# A nanobody against an Alteromonadaceae NADH-quinone reductase

The target is a bacterial protein listed as an NADH-quinone reductase from Alteromonadaceae, possibly just one domain of it. The site combines helical residues with several loops, offering greasy, polar and charged surfaces.

Target sequence: MPMKYYLSQLSPTQPIDQLTVLAHEMSLYLVKLSINGEEGILYAEDDRPMRFFNAMSIREAFSGFAVRESCMQHDTPYDEMIGNPQRPSSPVTLPFSIDTPY

Starting nanobody: QVQLQESGGGLVQAGGSLRLSCAASGSSLSIWVTGWYRQAPGKQRELVAVIVVRGTRYADSVKGRFTISRDNAKNTVYLQMDSLRPEDTAVYYCNARSLDYPDENYWGQGTQVTVSS

Co-folded model of the target and the binder:
């Protein structure tokens, strides 16, 4: 069972080793984080996966965090995104810059 | 629902300082995008400074003079304005918007800052 990460609880001094944007066909984005070998999904304060509807909101959320690597996985089924897989998927991994353009 | 109340505006001479406060009620702003915008008469509202979870961003015209900060225990965002200039004269608005609920975007009523030469 993957970890749940909460944005407000992330350590200011702990770098994020990998940030993966999980993209779905309906312009739904979730975020997967790997920190010290522990992989998990970013959750909102109401204990649901935190949903983003554009990439800029993700960049804003992680502005000021130390992120070592970031990428995007496209066409990932929702159940796999939240660690509830019913079947394996073969997501396409694309470059993604976490840096804000401003 | 979130309510934002600005305070700290007023009249100050050029070179002076003011600190604006934006107190929030109804929700914690710890993971919201919160910021200050300003609008001079006849001009469009412009971003002054924004703070998110860890990041800050400033308009070029205020970098080095203004500092945004947040006190999560008081649920309040501050704008420290130093080395004020007459061109900083405007109504300053607090804004808070949710990262994960795009319809949750709130504005304060504004506080007037007037910088005399």
């Amino acid at each position: 069972m993957p970890m749940k990460y909460y944005l407000s609880q992330l350590s200011p001094t702990q770098p994020i080793d990998q940030l993966t944007v999980l993209a779905h066909e309906m312009s739904l984005y979730l975020v997967k984080l790997s920190i010290n070998g522990e992989e998990g999904i970013l959750y909102a304060e109401d204990d649901r996966p935190m949903r983003f509807f554009n990439a800029m909101s993700i960049r804003e959320a992680f502005s000021g965090f130390a992120v070592r690597e970031s990428c995007m996985q496209h066409d990932t089924p929702y159940d796999e995104m939240i660690g509830n897989p019913q079947r394996p998927s073969s997501p396409v991994t694309l470059p993604f810059s976490i840096d804000t353009p401003y | 629902q979130v309510q934002l109340q600005e305070s700290g505006g007023g009249l100050v001479q050029a070179g002076g300082s003011l600190r604006l406060s934006c107190a929030a009620s109804g929700s914690s702003l710890s993971i919201w995008v919160t910021g200050w915008y300003r609008q001079a008469p006849g001009k469009q509202r412009e971003l002054v400074a924004v703070i998110v979870v860890r990041g800050t961003r400033y308009a070029d015209s205020v970098k080095g003079r203004f500092t945004i900060s947040r006190d999560n225990a008081k649920n309040t965002v501050y704008l420290q304005m130093d080395s004020l200039r007459p061109e900083d004269t405007a109504v300053y608005y607090c804004n808070a918007r949710s990262l994960d609920y795009p319809d949750e975007n709130y504005w304060g009523q504004g506080t007037q800052v007037t910088v005399s030469s």

Numbering is sequential along each chain rather than by an antibody scheme. All structures and binding effects here are computed, not measured. Each step mutates the binder and compares it with the baseline, the best design so far.

## Binder position 54 and the target's P12 loop

Step 1. With R54G and L99F engineered in, the target is predicted to find this binder a far looser partner. In the baseline, CDR2's R54 hydrogen-bonds to the target's L10 backbone and rests on its P12, G64 and F65, while CDR3's L99 meets target M50 and A61. The variant cannot be placed reliably. Glycine may leave a gap, or phenylalanine may crowd its neighbours.

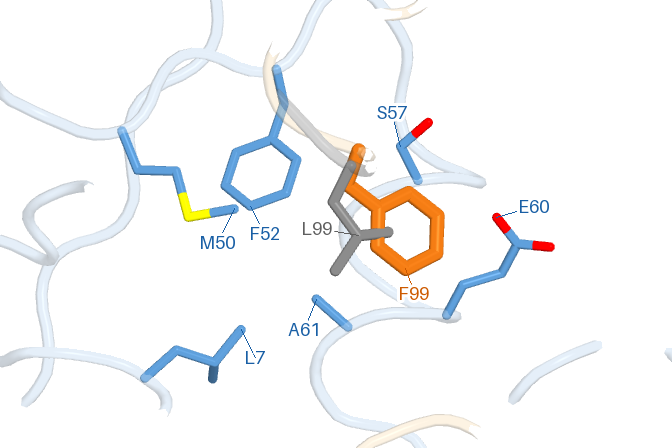
L99F overlaid on the baseline pose near target M50 and A61, with the old side chain gray, the new one orange and target residues blue. Here and below, any dashes link polar atoms that lie close in one sampled model; the text goes by what most predictions agree on, which may be fewer bonds.

Step 2. In a word, the forecast for R54T, G55L and R57Q is worse, and by a wide margin. Besides changing position 54, this replaces binder G55, whose backbone hydrogen-bonds to that of target S63, and binder R57, which lies against target Y102. No dependable pose emerges, and the blame cannot be divided.

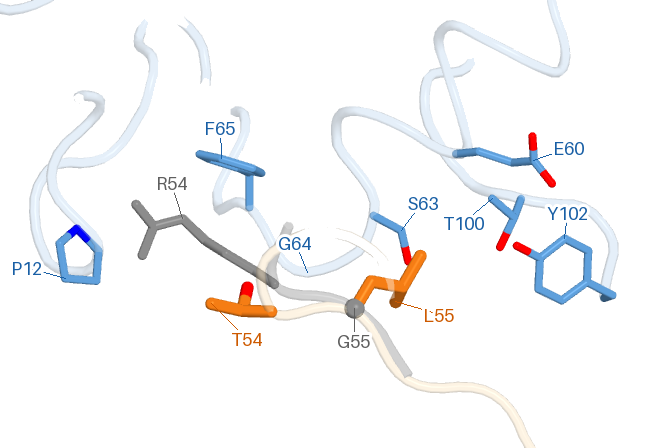
R54T and G55L overlaid on the baseline pose near target P12, S63, G64 and F65.

Step 3. Predicted affinity for the R54V, R97N variant goes down sharply. Binder R97 forms a salt bridge with target E60, which neutral asparagine cannot reproduce. That is a plausible cause, but the pose is uncertain and position 54 changes too.

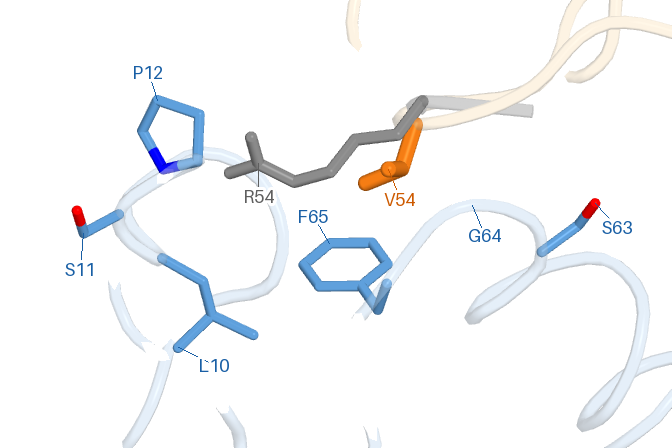
R54V overlaid on the baseline pose near target L10, P12, G64 and F65.

## The target's M50 patch and the stretch from E60 to F65

Step 4. The expected effect of D100P on affinity is strongly detrimental. Binder D100 sits against target M50, and the proline variant finds no convincing placement. Proline restricts the backbone and removes its amide hydrogen, so it may distort CDR3.

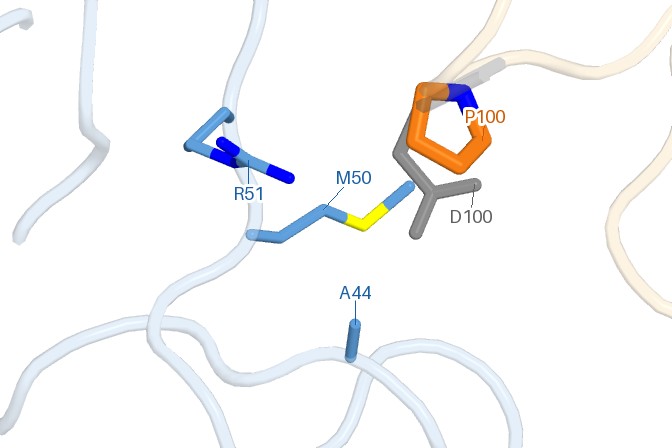
D100P near target A44, M50 and R51.

Step 5. V53A gives a worse predicted binder. In CDR2, V53 touches the target's hydrophobic L7 and F65. The variant's pose is unresolved, but alanine is probably too short to fill that space.

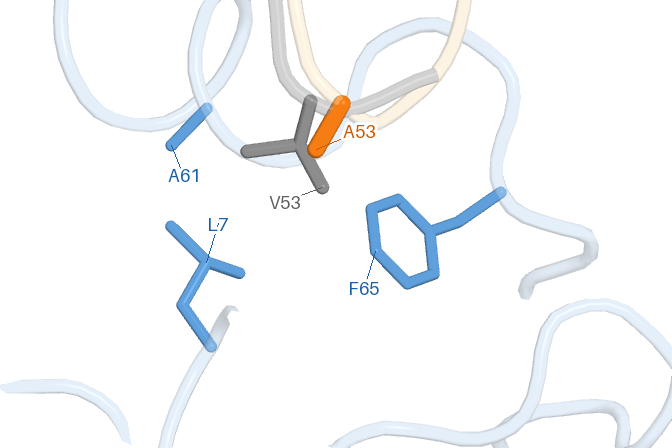
V53A overlaid on the baseline pose near target L7, A61 and F65.

Step 6. V52Y with R54V earns a flag for a possible affinity gain, as the pair is predicted to bind better. Binder V52 only grazes target E60 and S63, whereas tyrosine lies against both and hydrogen-bonds to target Y102. Binder V54 gives up the bond to target L10 but still covers P12, G64 and F65, a largely nonpolar patch suited to valine. Elsewhere, binder Y101 adds a hydrogen bond to target R48, and binder V53 leaves target L7.

Both mutations enter the baseline, and neither can take sole credit. Since R54V is tolerated here, R97N becomes the likelier culprit in step 3.

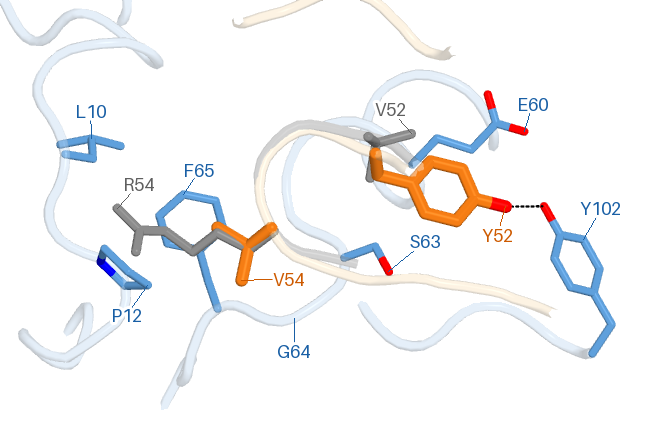
V52Y and R54V near target P12, E60, S63, F65 and Y102.

Step 7. Given Y52H and D100Y, the binder is expected to be a much looser partner for the target. Histidine probably falls short of the tyrosine's hydrogen bond to target Y102, and a large ring at binder position 100 may fit poorly beside target M50. Without a trustworthy pose, both ideas remain guesses.

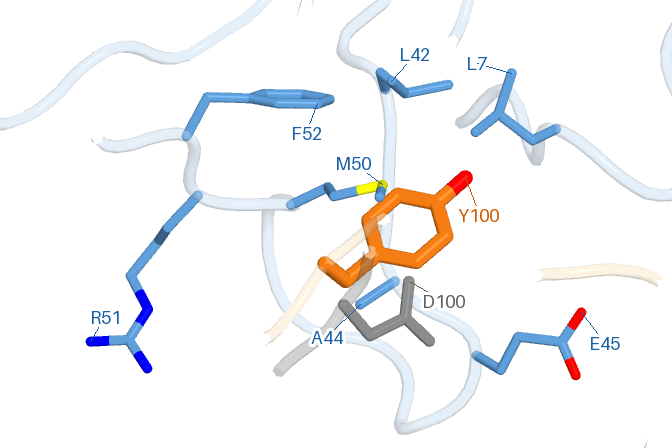
D100Y overlaid on the baseline pose near target A44, M50 and F52.

Step 8. The short verdict on L99V with Y101D is a far worse prediction, with no settled pose. Valine shortens the side chain that reaches target M50 and A61. Aspartate replaces a tyrosine hydrogen-bonded to target D46 and R48, and might be repelled by D46.

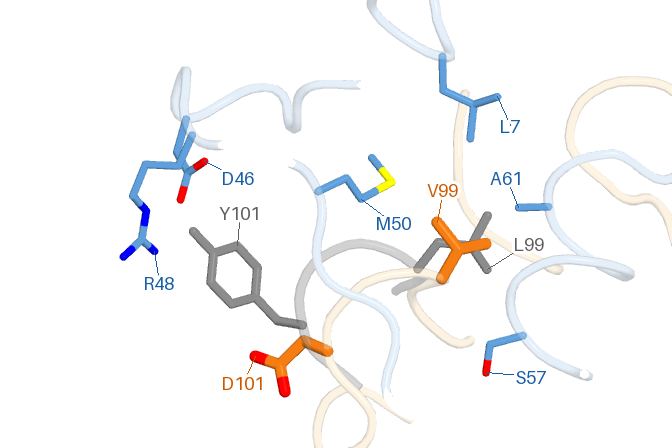
L99V and Y101D near target D46, R48, M50 and A61.

Step 9. With G55S, predicted affinity goes up. Glycine offers target S63 only a backbone-to-backbone hydrogen bond. Serine nestles against S63 and bonds to both its backbone and its side chain, so a small hydroxyl group seems well matched here. Binder Y52 shifts its packing from target S63 to Y102, and binder V53 picks up target A61. G55S joins the baseline.

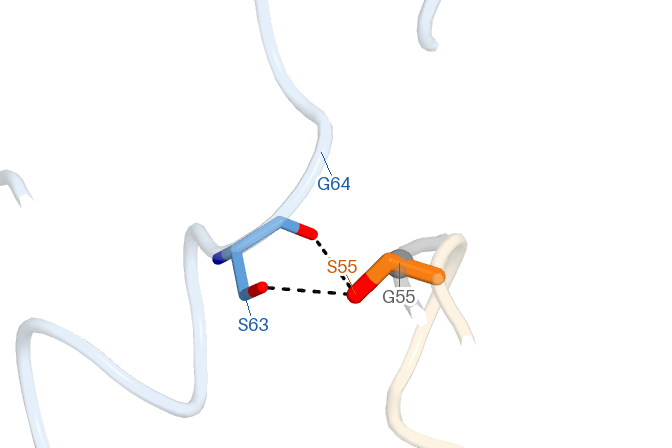
G55S beside target S63 and G64.

## CDR1 and its neighbouring loops

Step 10. The computed effect of I31V, R57I and R97Y on affinity is severely detrimental, and the binder's position becomes unclear. These mutations trim CDR1's contact with target L7, S8 and E45, replace the arginine against target Y102, and remove the charge paired with target E60. Losing that salt bridge is a suspect shared with step 3, though never tested alone.

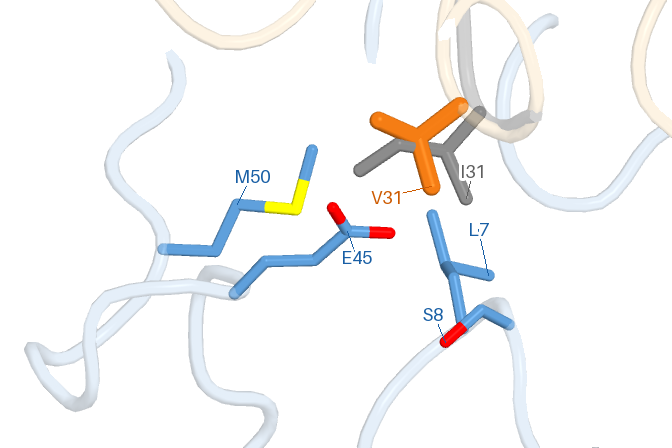
I31V overlaid on the baseline pose near target L7, S8 and E45.

Step 11. I31T brings essentially no change in predicted binding. Threonine, branched like isoleucine but smaller and more polar, keeps target L7 and S8 while letting go of E45. Binder V53 regains target L7. The E45 contact looks dispensable, and the baseline stays as it is.

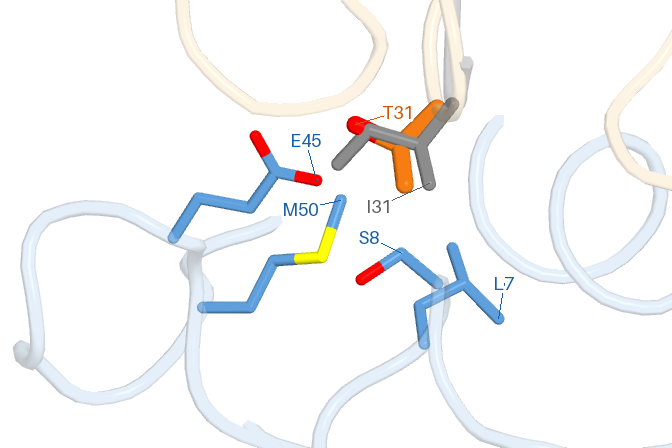
I31T near target L7, S8 and E45.

Step 12. The flag on Y52S with S55T is a possible large affinity loss, and the model cannot dock this variant with confidence. Serine at binder position 52 lacks the ring that spans target E60 and Y102. Threonine at 55 retains a hydroxyl, but its extra methyl may crowd target S63.

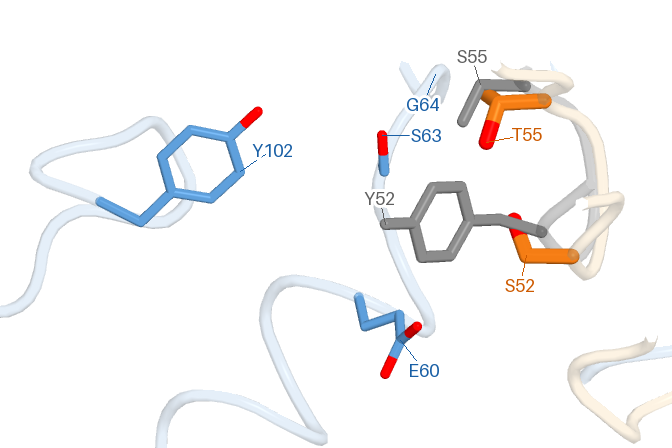
Y52S and S55T near target E60, S63 and Y102.

Step 13. If D100L is introduced, the target is expected to find the binder a looser partner. Leucine keeps target M50 and adds F52, while binder L99 gains a backbone hydrogen bond to target S57 and contact with E60. Binder V53 also reaches target L7. However, binder I31 loses target S8 and E45. The contacts do not clearly explain the decline, a reminder that extra hydrophobic contact need not help.

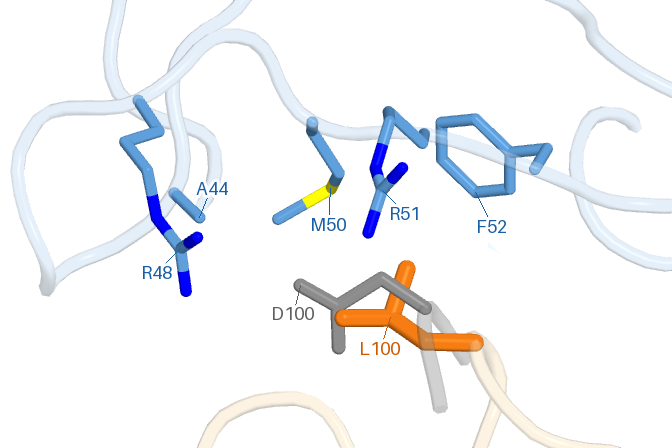
D100L near target M50 and F52.

Step 14. Summed up in a word, the prediction for Y52L is worse. Leucine still touches target E60 but loses both the packing and the hydrogen bond with target Y102. Binder R57 also leaves Y102, and binder I31 leaves target E45, although binder V53 gains target L7. This single mutation suggests that tyrosine's reach and hydroxyl matter, consistent with steps 7 and 12.

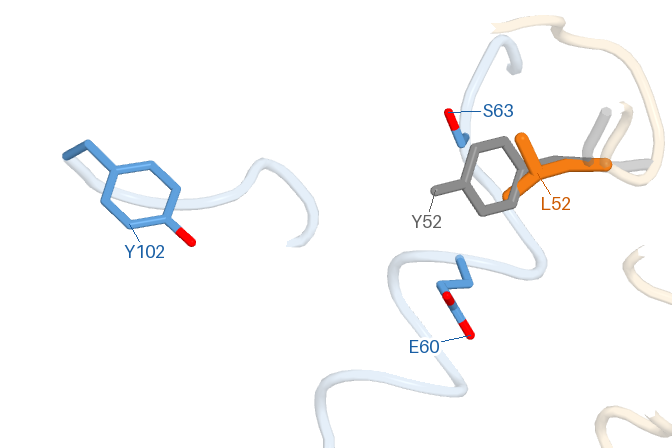
Y52L near target E60, S63 and Y102.

Step 15. Predicted affinity for the L29I, I31T, Y101R variant rises. Binder position 29 has no lasting target contact before or after. Binder T31 keeps target L7 and S8 but drops E45, and binder V53 gains target L7. Binder R101 abandons the tyrosine's hydrogen bond and packing with target R48, and finds no stable replacement.

These contacts do not explain the gain. Because I31T alone is neutral, the other mutations or the combination probably contribute. All three are carried forward.

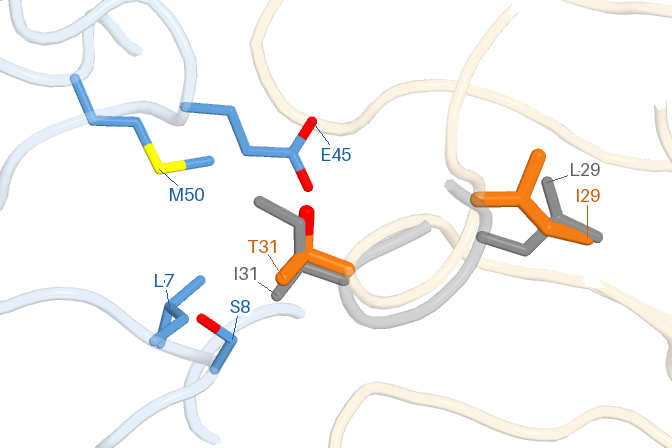
L29I and I31T, with target L7, S8 and E45.

Step 16. Together, T31I, S55G and P102E have a detrimental predicted effect on affinity. Binder I31 recovers target E45, and binder E102 touches target F53 as proline does. Binder G55 falls back to a backbone-only bond with target S63, while binder Y52 stops packing against target Y102 and binder V53 leaves target L7. Losing the serine is a reasonable explanation given step 9, but P102E is not tested separately.

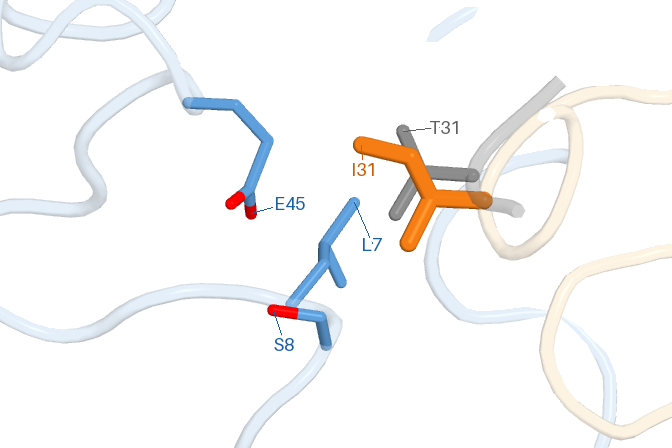
T31I near target L7, S8 and E45.

## The whole interface

The best design comes from step 15 and carries L29I, I31T, V52Y, R54V, G55S and Y101R. It is predicted to bind far better than the starting nanobody, with a confidently modelled interface.

Final nanobody: QVQLQESGGGLVQAGGSLRLSCAASGSSISTWVTGWYRQAPGKQRELVAVIYVVSTRYADSVKGRFTISRDNAKNTVYLQMDSLRPEDTAVYYCNARSLDRPDENYWGQGTQVTVSS

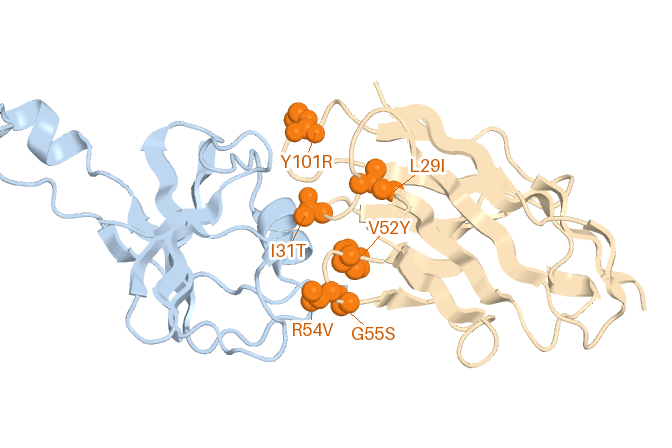
The final complex, with the target pale blue, the binder pale orange and side chains that differ from the start shown as orange spheres.

The predictions favor an interface centred on CDR2. They support tyrosine at binder position 52 to reach target E60 and Y102, valine at 53 against target L7, A61 and F65, and serine at 55 to hydrogen-bond with target S63. Valine suffices at 54 for the target's P12, G64 and F65 patch, and binder R57 stays against target Y102.

In CDR3, the favored design keeps R97 paired with target E60, L99 against target S57 and A61, D100 on target M50, and P102 on target F53. Of these, only D100 is tested alone. Binder position 31 accepts isoleucine or threonine, and position 101 appears not to need a steady contact.

The predictions argue against alanine at binder position 53, leucine at 52, and proline or leucine at 100. With less certainty, they also discourage histidine or serine at 52, side chains larger than serine at 55, and removing the positive charge at 97.